Designing a minibinder for a calponin-homology domain

The target comes from a deuterostome protein containing a calponin-homology (CH) domain. The site is a mostly helical surface with an adjoining loop, and it mixes hydrophobic and charged side chains.

Target sequence: MNVRAPDERDRVQKKTFTKWVNKHLMKVRKHINDLYEDLRDGHNLISLLEVLSGIKLPREKGRMRFHRLQNVQIALDFLKQRQVKLVNIRNDDITDGNPKLTLGLIWTIILHFQLVKEIRSMS

Starting binder, 90 residues long: QKKKKKIKKISKKIKKHFAEAMEEFKEIAENGLNDKDVLDILNSIQDMRAELLEENEDDEEIQDAIRELFADEDEELFEEIKKLREKLKQ

Predicted structure:
């Protein structure tokens, strides 16, 4: 097992998570270029959860910070309704583009949706 | 010195919990799927993460160490689940 410097881990995770997110977003003809910038308004995050769950979610159409915070909160609330526990992640962390908390959120989504898929495929 | 000892103690707690989680995932794979059981295991890991971060909220060095320790174990767990899937694949 290779041990990496913390900032190198974040760089590798950013690349890997961007590819994973885009794999799903291309199903609805969306693409992100920068994981930390392109999730801030909540629209791509909502689209990702719609693709992963098959459930349509509401969205705020406004462009003000209040609307962006509401869209991110819609995504976080959806995860909470599915009993996915979020650790120290608030909507303003994502809207502000916090790198570590954005990576943490995407990793939580990967674990929930991809790991459950892997376990279900064993039956 | 004292921080190193504390981080080592935390590392052992995290590793033990992830080992227990992996054993539970193996049991689910052998005895039949229950989505609630899978979610409970993942949430127990998140509970431990939240507790450790809260207990050490005043020390950024320990907080960073906790995040790195969990990142290592999260990656290892995912890889072990993938290996289990490949082993059981017919």
């Amino acid at each position: 097992m290779n041990v990496r410097a913390p900032d190198e881990r974040d760089r590798v995770q950013k690349k890997t998570f961007t590819k994973w997110v885009n794999k799903h977003l291309m199903k609805v003809r969306k693409h992100i270029n920068d994981l930390y910038e392109d999730l801030r308004d909540g629209h791509n995050l909502i689209s990702l959860l719609e693709v992963l769950s098959g459930i349509k979610l509401p969205r705020e159409k406004g462009r003000m910070r209040f609307h962006r915070l509401q869209n991110v909160q819609i995504a976080l609330d959806f995860l909470k309704q599915r009993q996915v526990k979020l650790v120290n992640i608030r909507n303003d962390d994502i809207t502000d583009g916090n790198p570590k908390l954005t990576l943490g959120l995407i990793w939580t989504i990967i674990l929930h949706f991809q790991l459950v898929k892997e376990i279900r495929s064993m039956s | 010195q004292k921080k190193k000892k504390k981080i080592k103690k935390i590392s052992k707690k995290i590793k033990k919990h992830f080992a227990e989680a992996m054993e539970e995932f193996k049991e689910i794979a052998e005895n039949g799927l229950n989505d609630k059981d899978v979610l409970d295991i993942l949430n127990s890991i998140q509970d431990m993460r939240a507790e450790l971060l809260e207990e050490n909220e005043d020390d950024e060095e320990i907080q960073d160490a906790i995040r790195e320790l969990f990142a290592d174990e999260d990656e290892e767990l995912f890889e072990e689940i993938k290996k289990l899937r490949e082993k059981l694949k017919q």

All structures and binding effects described here are predicted by computation, not measured in a laboratory. Each step makes one or two substitutions in the baseline, meaning the best binder design so far, and is compared with it.

1. What's the verdict on L42→A with A71→M? Very favourable: predicted binding improves greatly, and this becomes the baseline. On binder helix 2, the smaller A42 trades contact with target L115 for L111 and H112. On helix 3, M71 reaches target Q13, T16 and F17, whereas alanine rests against R9. Closer seating and a longer hydrophobic reach may both help, but their effects cannot be separated.

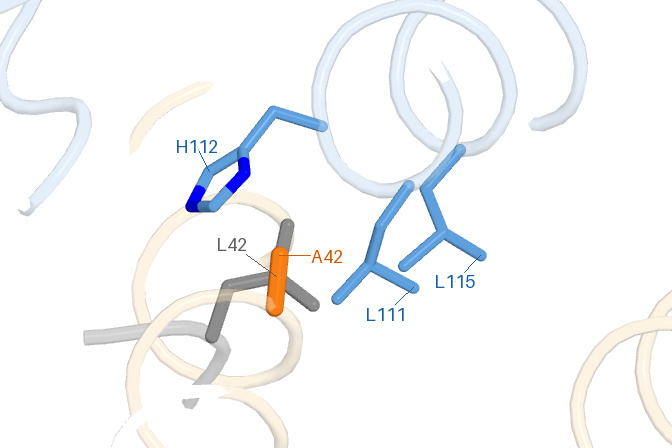
L42→A beside target L111, H112 and L115, with the old side chain gray, the new one orange and target residues blue. In every panel, a dashed line is a polar contact in that particular model; only those that persist from model to model count as bonds in the text.

2. Does R49→Q with R67→H improve or worsen binding? Neither; the prediction is neutral, and the baseline stays. Binder position 49 lies against target W107 either way. H67 moves from target K100 to R9, removing a pairing of positive charges, but two salt bridges disappear elsewhere, perhaps offsetting any benefit.

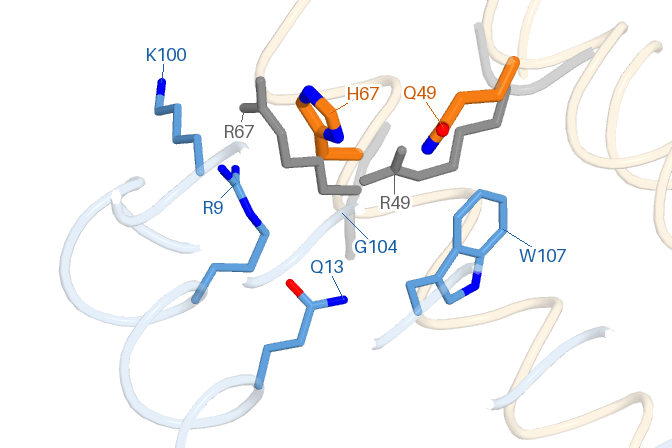
R49→Q and R67→H with target R9, K100 and W107.

3. Would the F70→E variant bind better or worse than the baseline? Far worse, by prediction, so it is dropped. F70, on binder helix 3, sits against target W107. The variant cannot be placed reliably on the target, so its contacts are unknown, but a charged carboxylate is probably a poor replacement for a ring beside tryptophan.

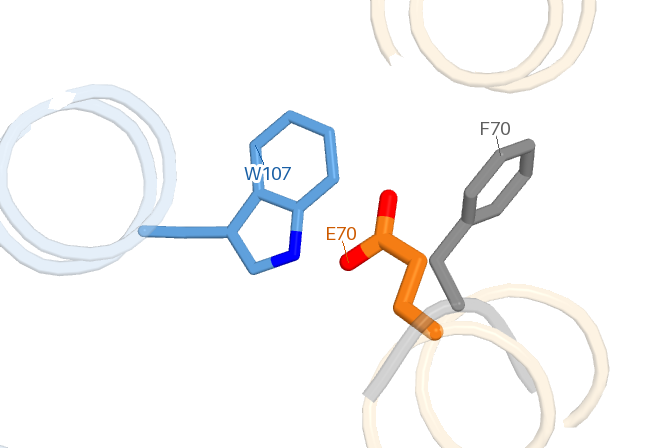
F70→E near target W107, with the variant overlaid on the earlier design's pose.

4. Does F78→L reduce how well the binder holds the target? Yes, the modelled hold is greatly reduced, and F78 stays. On binder helix 3, the phenylalanine meets target Q114, L115 and E118. Leucine keeps only L115 of these and picks up W107, suggesting that hydrophobicity alone cannot replace the broad, flat ring.

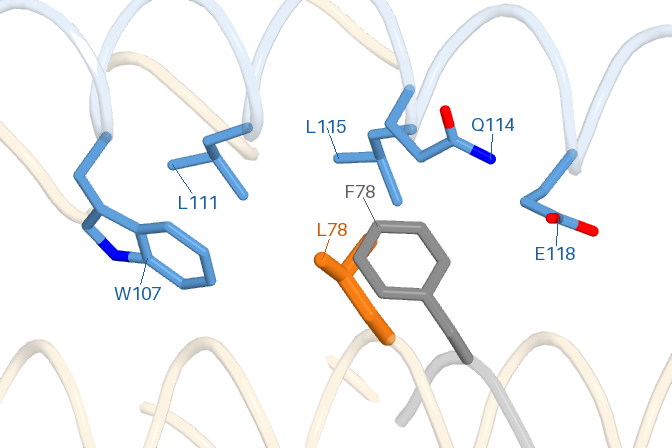
F78→L with target W107, Q114, L115 and E118.

5. Is the variant with K36→R and F78→Y a stronger binder than the baseline? No, it is predicted to be weaker and is set aside. Binder position 36 only grazes target Q83 in either form. Y78 keeps target Q114 and L115 and hydrogen-bonds to the backbone of I110 and L111, but loses E118. Those bonds may not repay the cost of burying a hydroxyl, though neither substitution is tested alone.

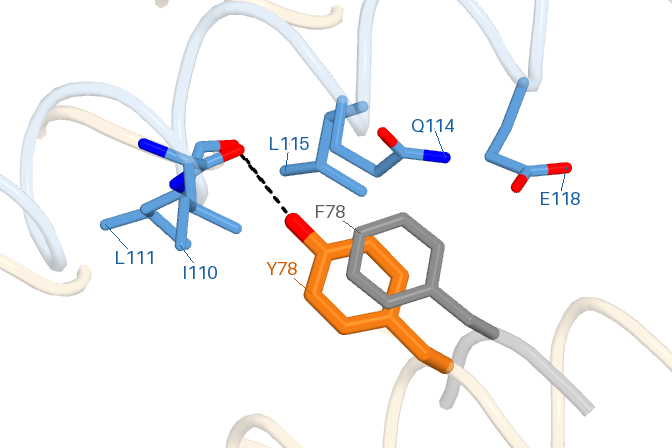
F78→Y with target I110, L111, Q114, L115 and E118.

6. Is F78→H with L84→M a gain or a loss for binding? A large predicted loss, so neither is kept. Binder position 84 touches target M122 before and after, while the smaller, more polar H78 keeps target Q114 and L115 but loses E118. All three replacements for F78 lose that contact, which points to histidine as the likelier cause.

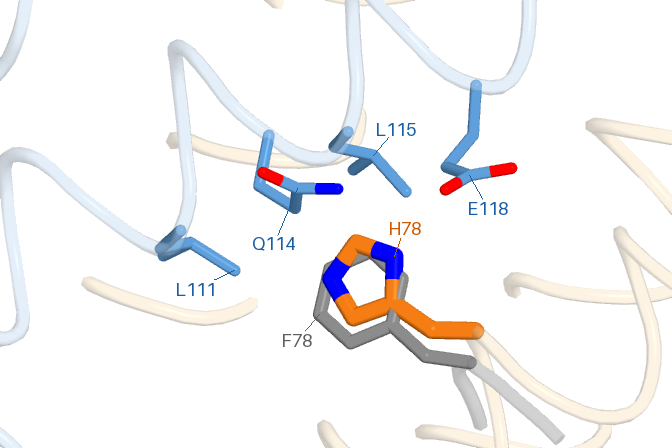
F78→H with target Q114, L115 and E118.

7. What's the verdict on L39→Y with D64→T? Unfavourable, with weaker computed binding, so the baseline stands. On binder helix 2, Y39 keeps target H112 and V116 and adds R82 and V84. On helix 3, T64 gives up a salt bridge with target K100 and touches P6. Either the added bulk or the lost charge could be responsible.

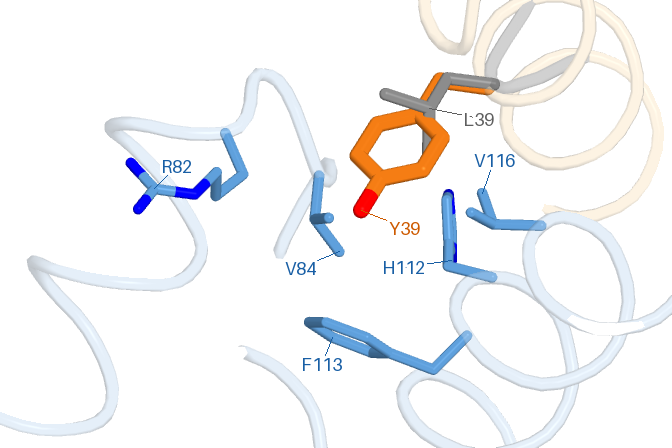
L39→Y with target R82, V84, H112 and V116.

8. Does D74→T improve or worsen binding? It improves predicted binding and joins the baseline. The aspartate on binder helix 3 only brushes target W107 and L111, whereas threonine rests against W107 and hydrogen-bonds to it. A small, uncharged polar group plausibly suits this hydrophobic patch better than a carboxylate.

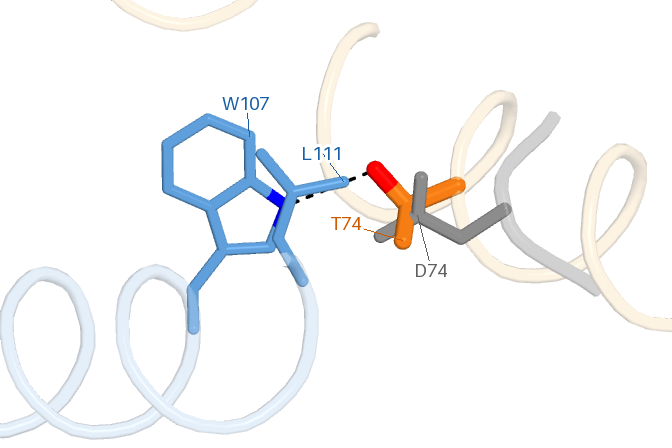
D74→T with target W107 and L111.

9. Would the variant with D35→E and Q46→V bind better or worse than the baseline? Better, by prediction, and both helix 2 substitutions carry forward. The longer E35 keeps the salt bridge to target R120 and adds contact with V116. Binder V46 gives up hydrogen bonds to target T108 and the K85 backbone, and lies against K85 and W107. Extra nonpolar contact at either position may explain the gain.

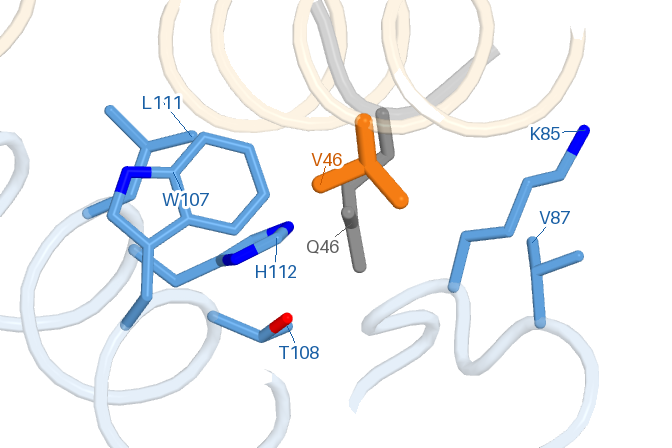
Q46→V with target K85, W107 and T108.

10. Does K82→R loosen the binder's hold? No, the expected hold is about the same, and the baseline is unchanged. Neither side chain at this helix 3 position makes lasting contact with the target, and both are positively charged.

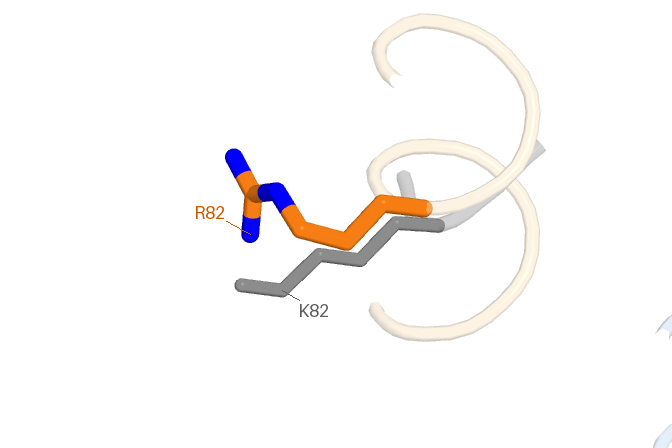
K82→R, with no target residue near enough to draw.

11. Is the D64→S variant a stronger binder than the baseline? No, it is computed to be equivalent and is not kept. Serine exchanges the salt bridge with target K100 for contact with P6 and a hydrogen bond to its backbone. The bridge thus seems replaceable, which casts some suspicion on the tyrosine in step 7.

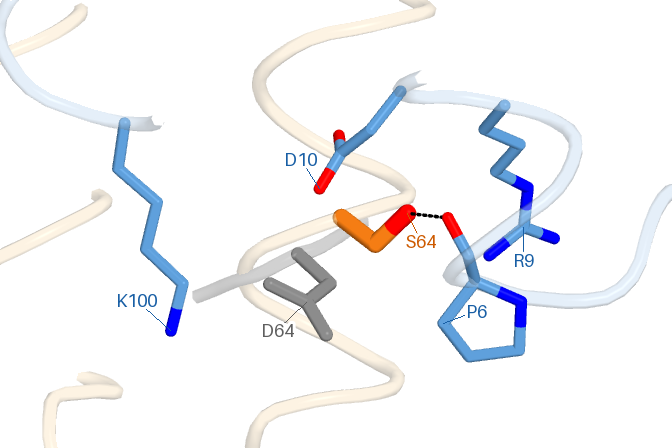
D64→S with target P6, R9, D10 and K100.

12. Is I28→G with T74→V a gain or a loss for binding? A predicted loss, so both are discarded. On binder helix 1, glycine loses the isoleucine's contact with target I119 and may destabilize the helix. V74 touches target W107 and L111 but lacks the hydroxyl that bonds to W107. Either change could account for the result.

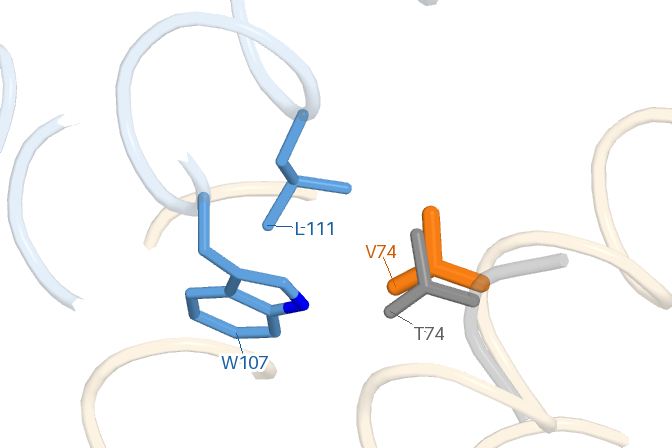
T74→V with target W107 and L111.

13. What's the verdict on A50→P? Very unfavourable, with much weaker predicted binding, so alanine stays. Both residues touch target V87, and the contacts do little to explain the drop. Proline lacks a backbone amide hydrogen and probably distorts binder helix 2.

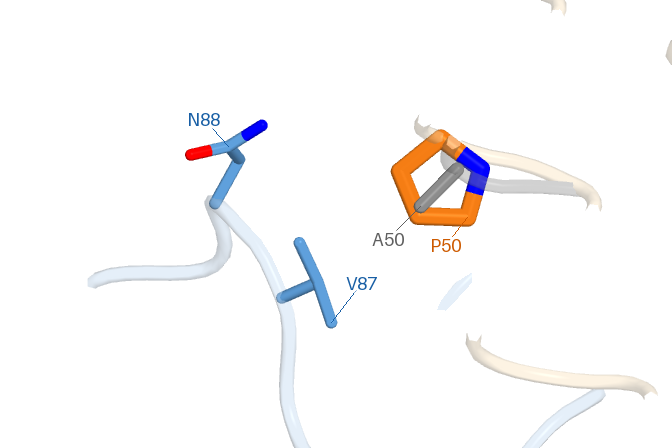
A50→P with target V87 and N88.

14. Does L39→I with I81→L improve or worsen binding? Neither; it looks neutral in the model, and the baseline stays. Binder I39 keeps target Q83 but loses V84 and H112, while L81, on helix 3, keeps target E118 and adds M122. These similar hydrophobic residues may be interchangeable here, or their effects may cancel.

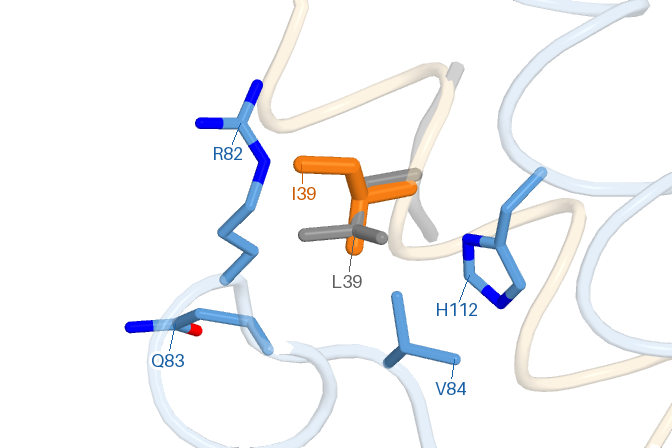
L39→I with target Q83, V84 and H112.

15. Would the R67→G variant bind better or worse than the baseline? Neither; predicted binding is about the same, and it is not adopted. The arginine on binder helix 3 lies against target K100 despite their like charges, while glycine only skims target Q13. Relief from repulsion may balance the lost contact.

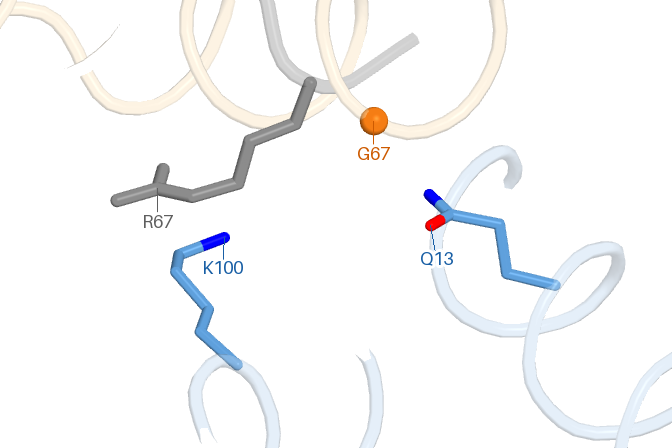
R67→G with target Q13 and K100.

16. Does K8→A weaken the binder's hold? No, the modelled hold is essentially unaffected, and the baseline remains. This helix 1 position has no consistent target contact as lysine or alanine, which probably explains its tolerance.

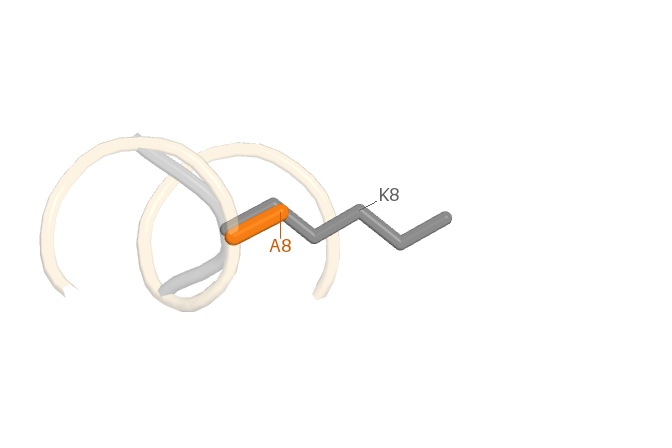
K8→A, with no target residue close enough to show.

17. Is the variant with A29→V and I81→L a stronger binder than the baseline? No, it is predicted to be equivalent, and neither is kept. On binder helix 1, V29 settles against target I119 and M122, which alanine hardly reaches, while L81 shifts from target E118 to M122. Binder F25 and I28 lose contacts in the same area, so the packing seems merely redistributed.

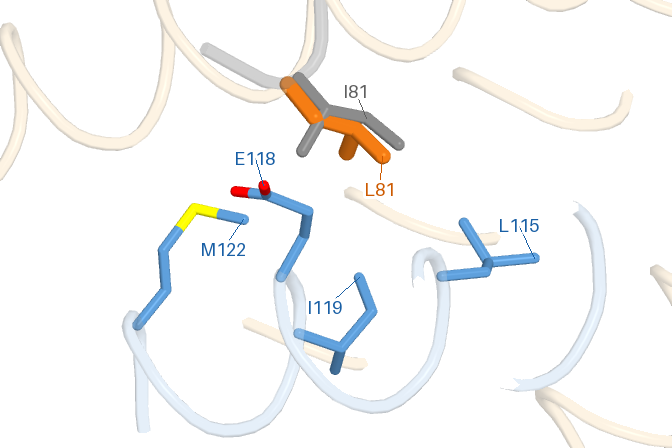
I81→L with target E118, I119 and M122.

18. Is F25→Y a gain or a loss for binding? Seemingly neither; the prediction is a wash, and F25 stays. On binder helix 1, both rings meet target L115, I119 and M122. Tyrosine adds hydrogen bonds to the backbone of L115 and I119 but loses target E118, apparently an even trade.

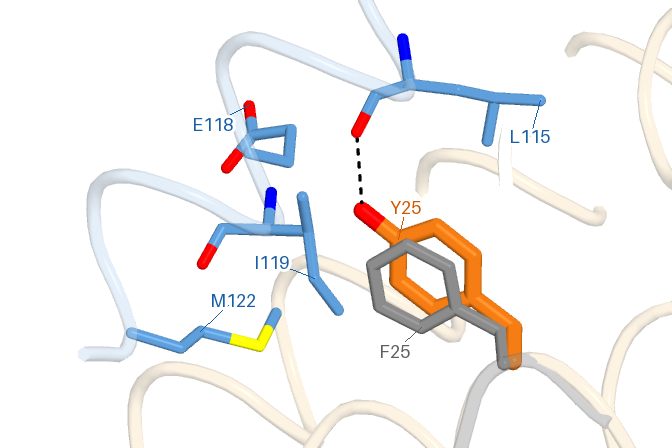
F25→Y with target L115, E118, I119 and M122.

The best design overall is the baseline from step 9, carrying D35→E, L42→A, Q46→V, A71→M and D74→T. It is predicted to bind far better than the starting design, and its interface is modelled with confidence.

Final sequence: QKKKKKIKKISKKIKKHFAEAMEEFKEIAENGLNEKDVLDIANSIVDMRAELLEENEDDEEIQDAIRELFMDETEELFEEIKKLREKLKQ

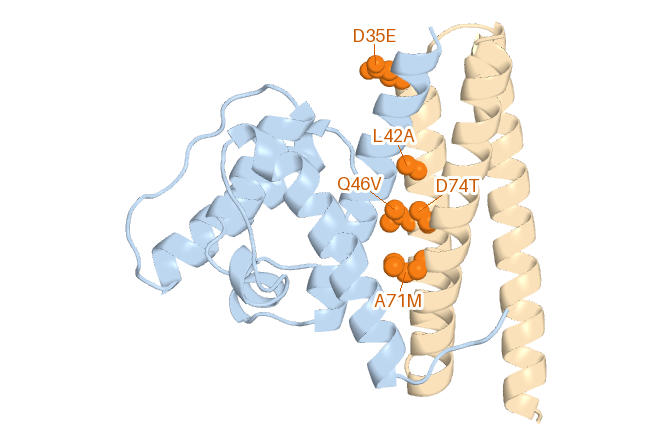
The final complex, with the target pale blue, the binder pale orange and side chains that differ from the start as orange spheres.

The predictions favour a binder that covers two largely hydrophobic patches. Around target W107 and L111, they favour an aromatic F70 and a small, hydrogen-bonding T74 on the binder. A small A42, a nonpolar V46 and a long M71 reaching toward target F17 also feature, though each is tested only within a pair. Around target L115, I119 and M122, they favour phenylalanine at binder position 78, accept either phenylalanine or tyrosine at 25, and retain hydrophobic support from I28, V38 and L84.

Polar contacts border these patches: binder E35, D47 and R85 form salt bridges with target R120, K85 and E118 respectively, and binder N43 hydrogen-bonds to the target's loop backbone. Their individual contributions are untested.

In the binder, the predictions argue most clearly against negative charge at 70 or 74, replacement of F78, and proline at 50. Paired substitutions also suggest caution with a bulky ring at 39, glycine at 28 and loss of the hydroxyl at 74. Extra hydrogen bonds alone do not ensure better predicted binding; a close fit on intact helices appears to matter more.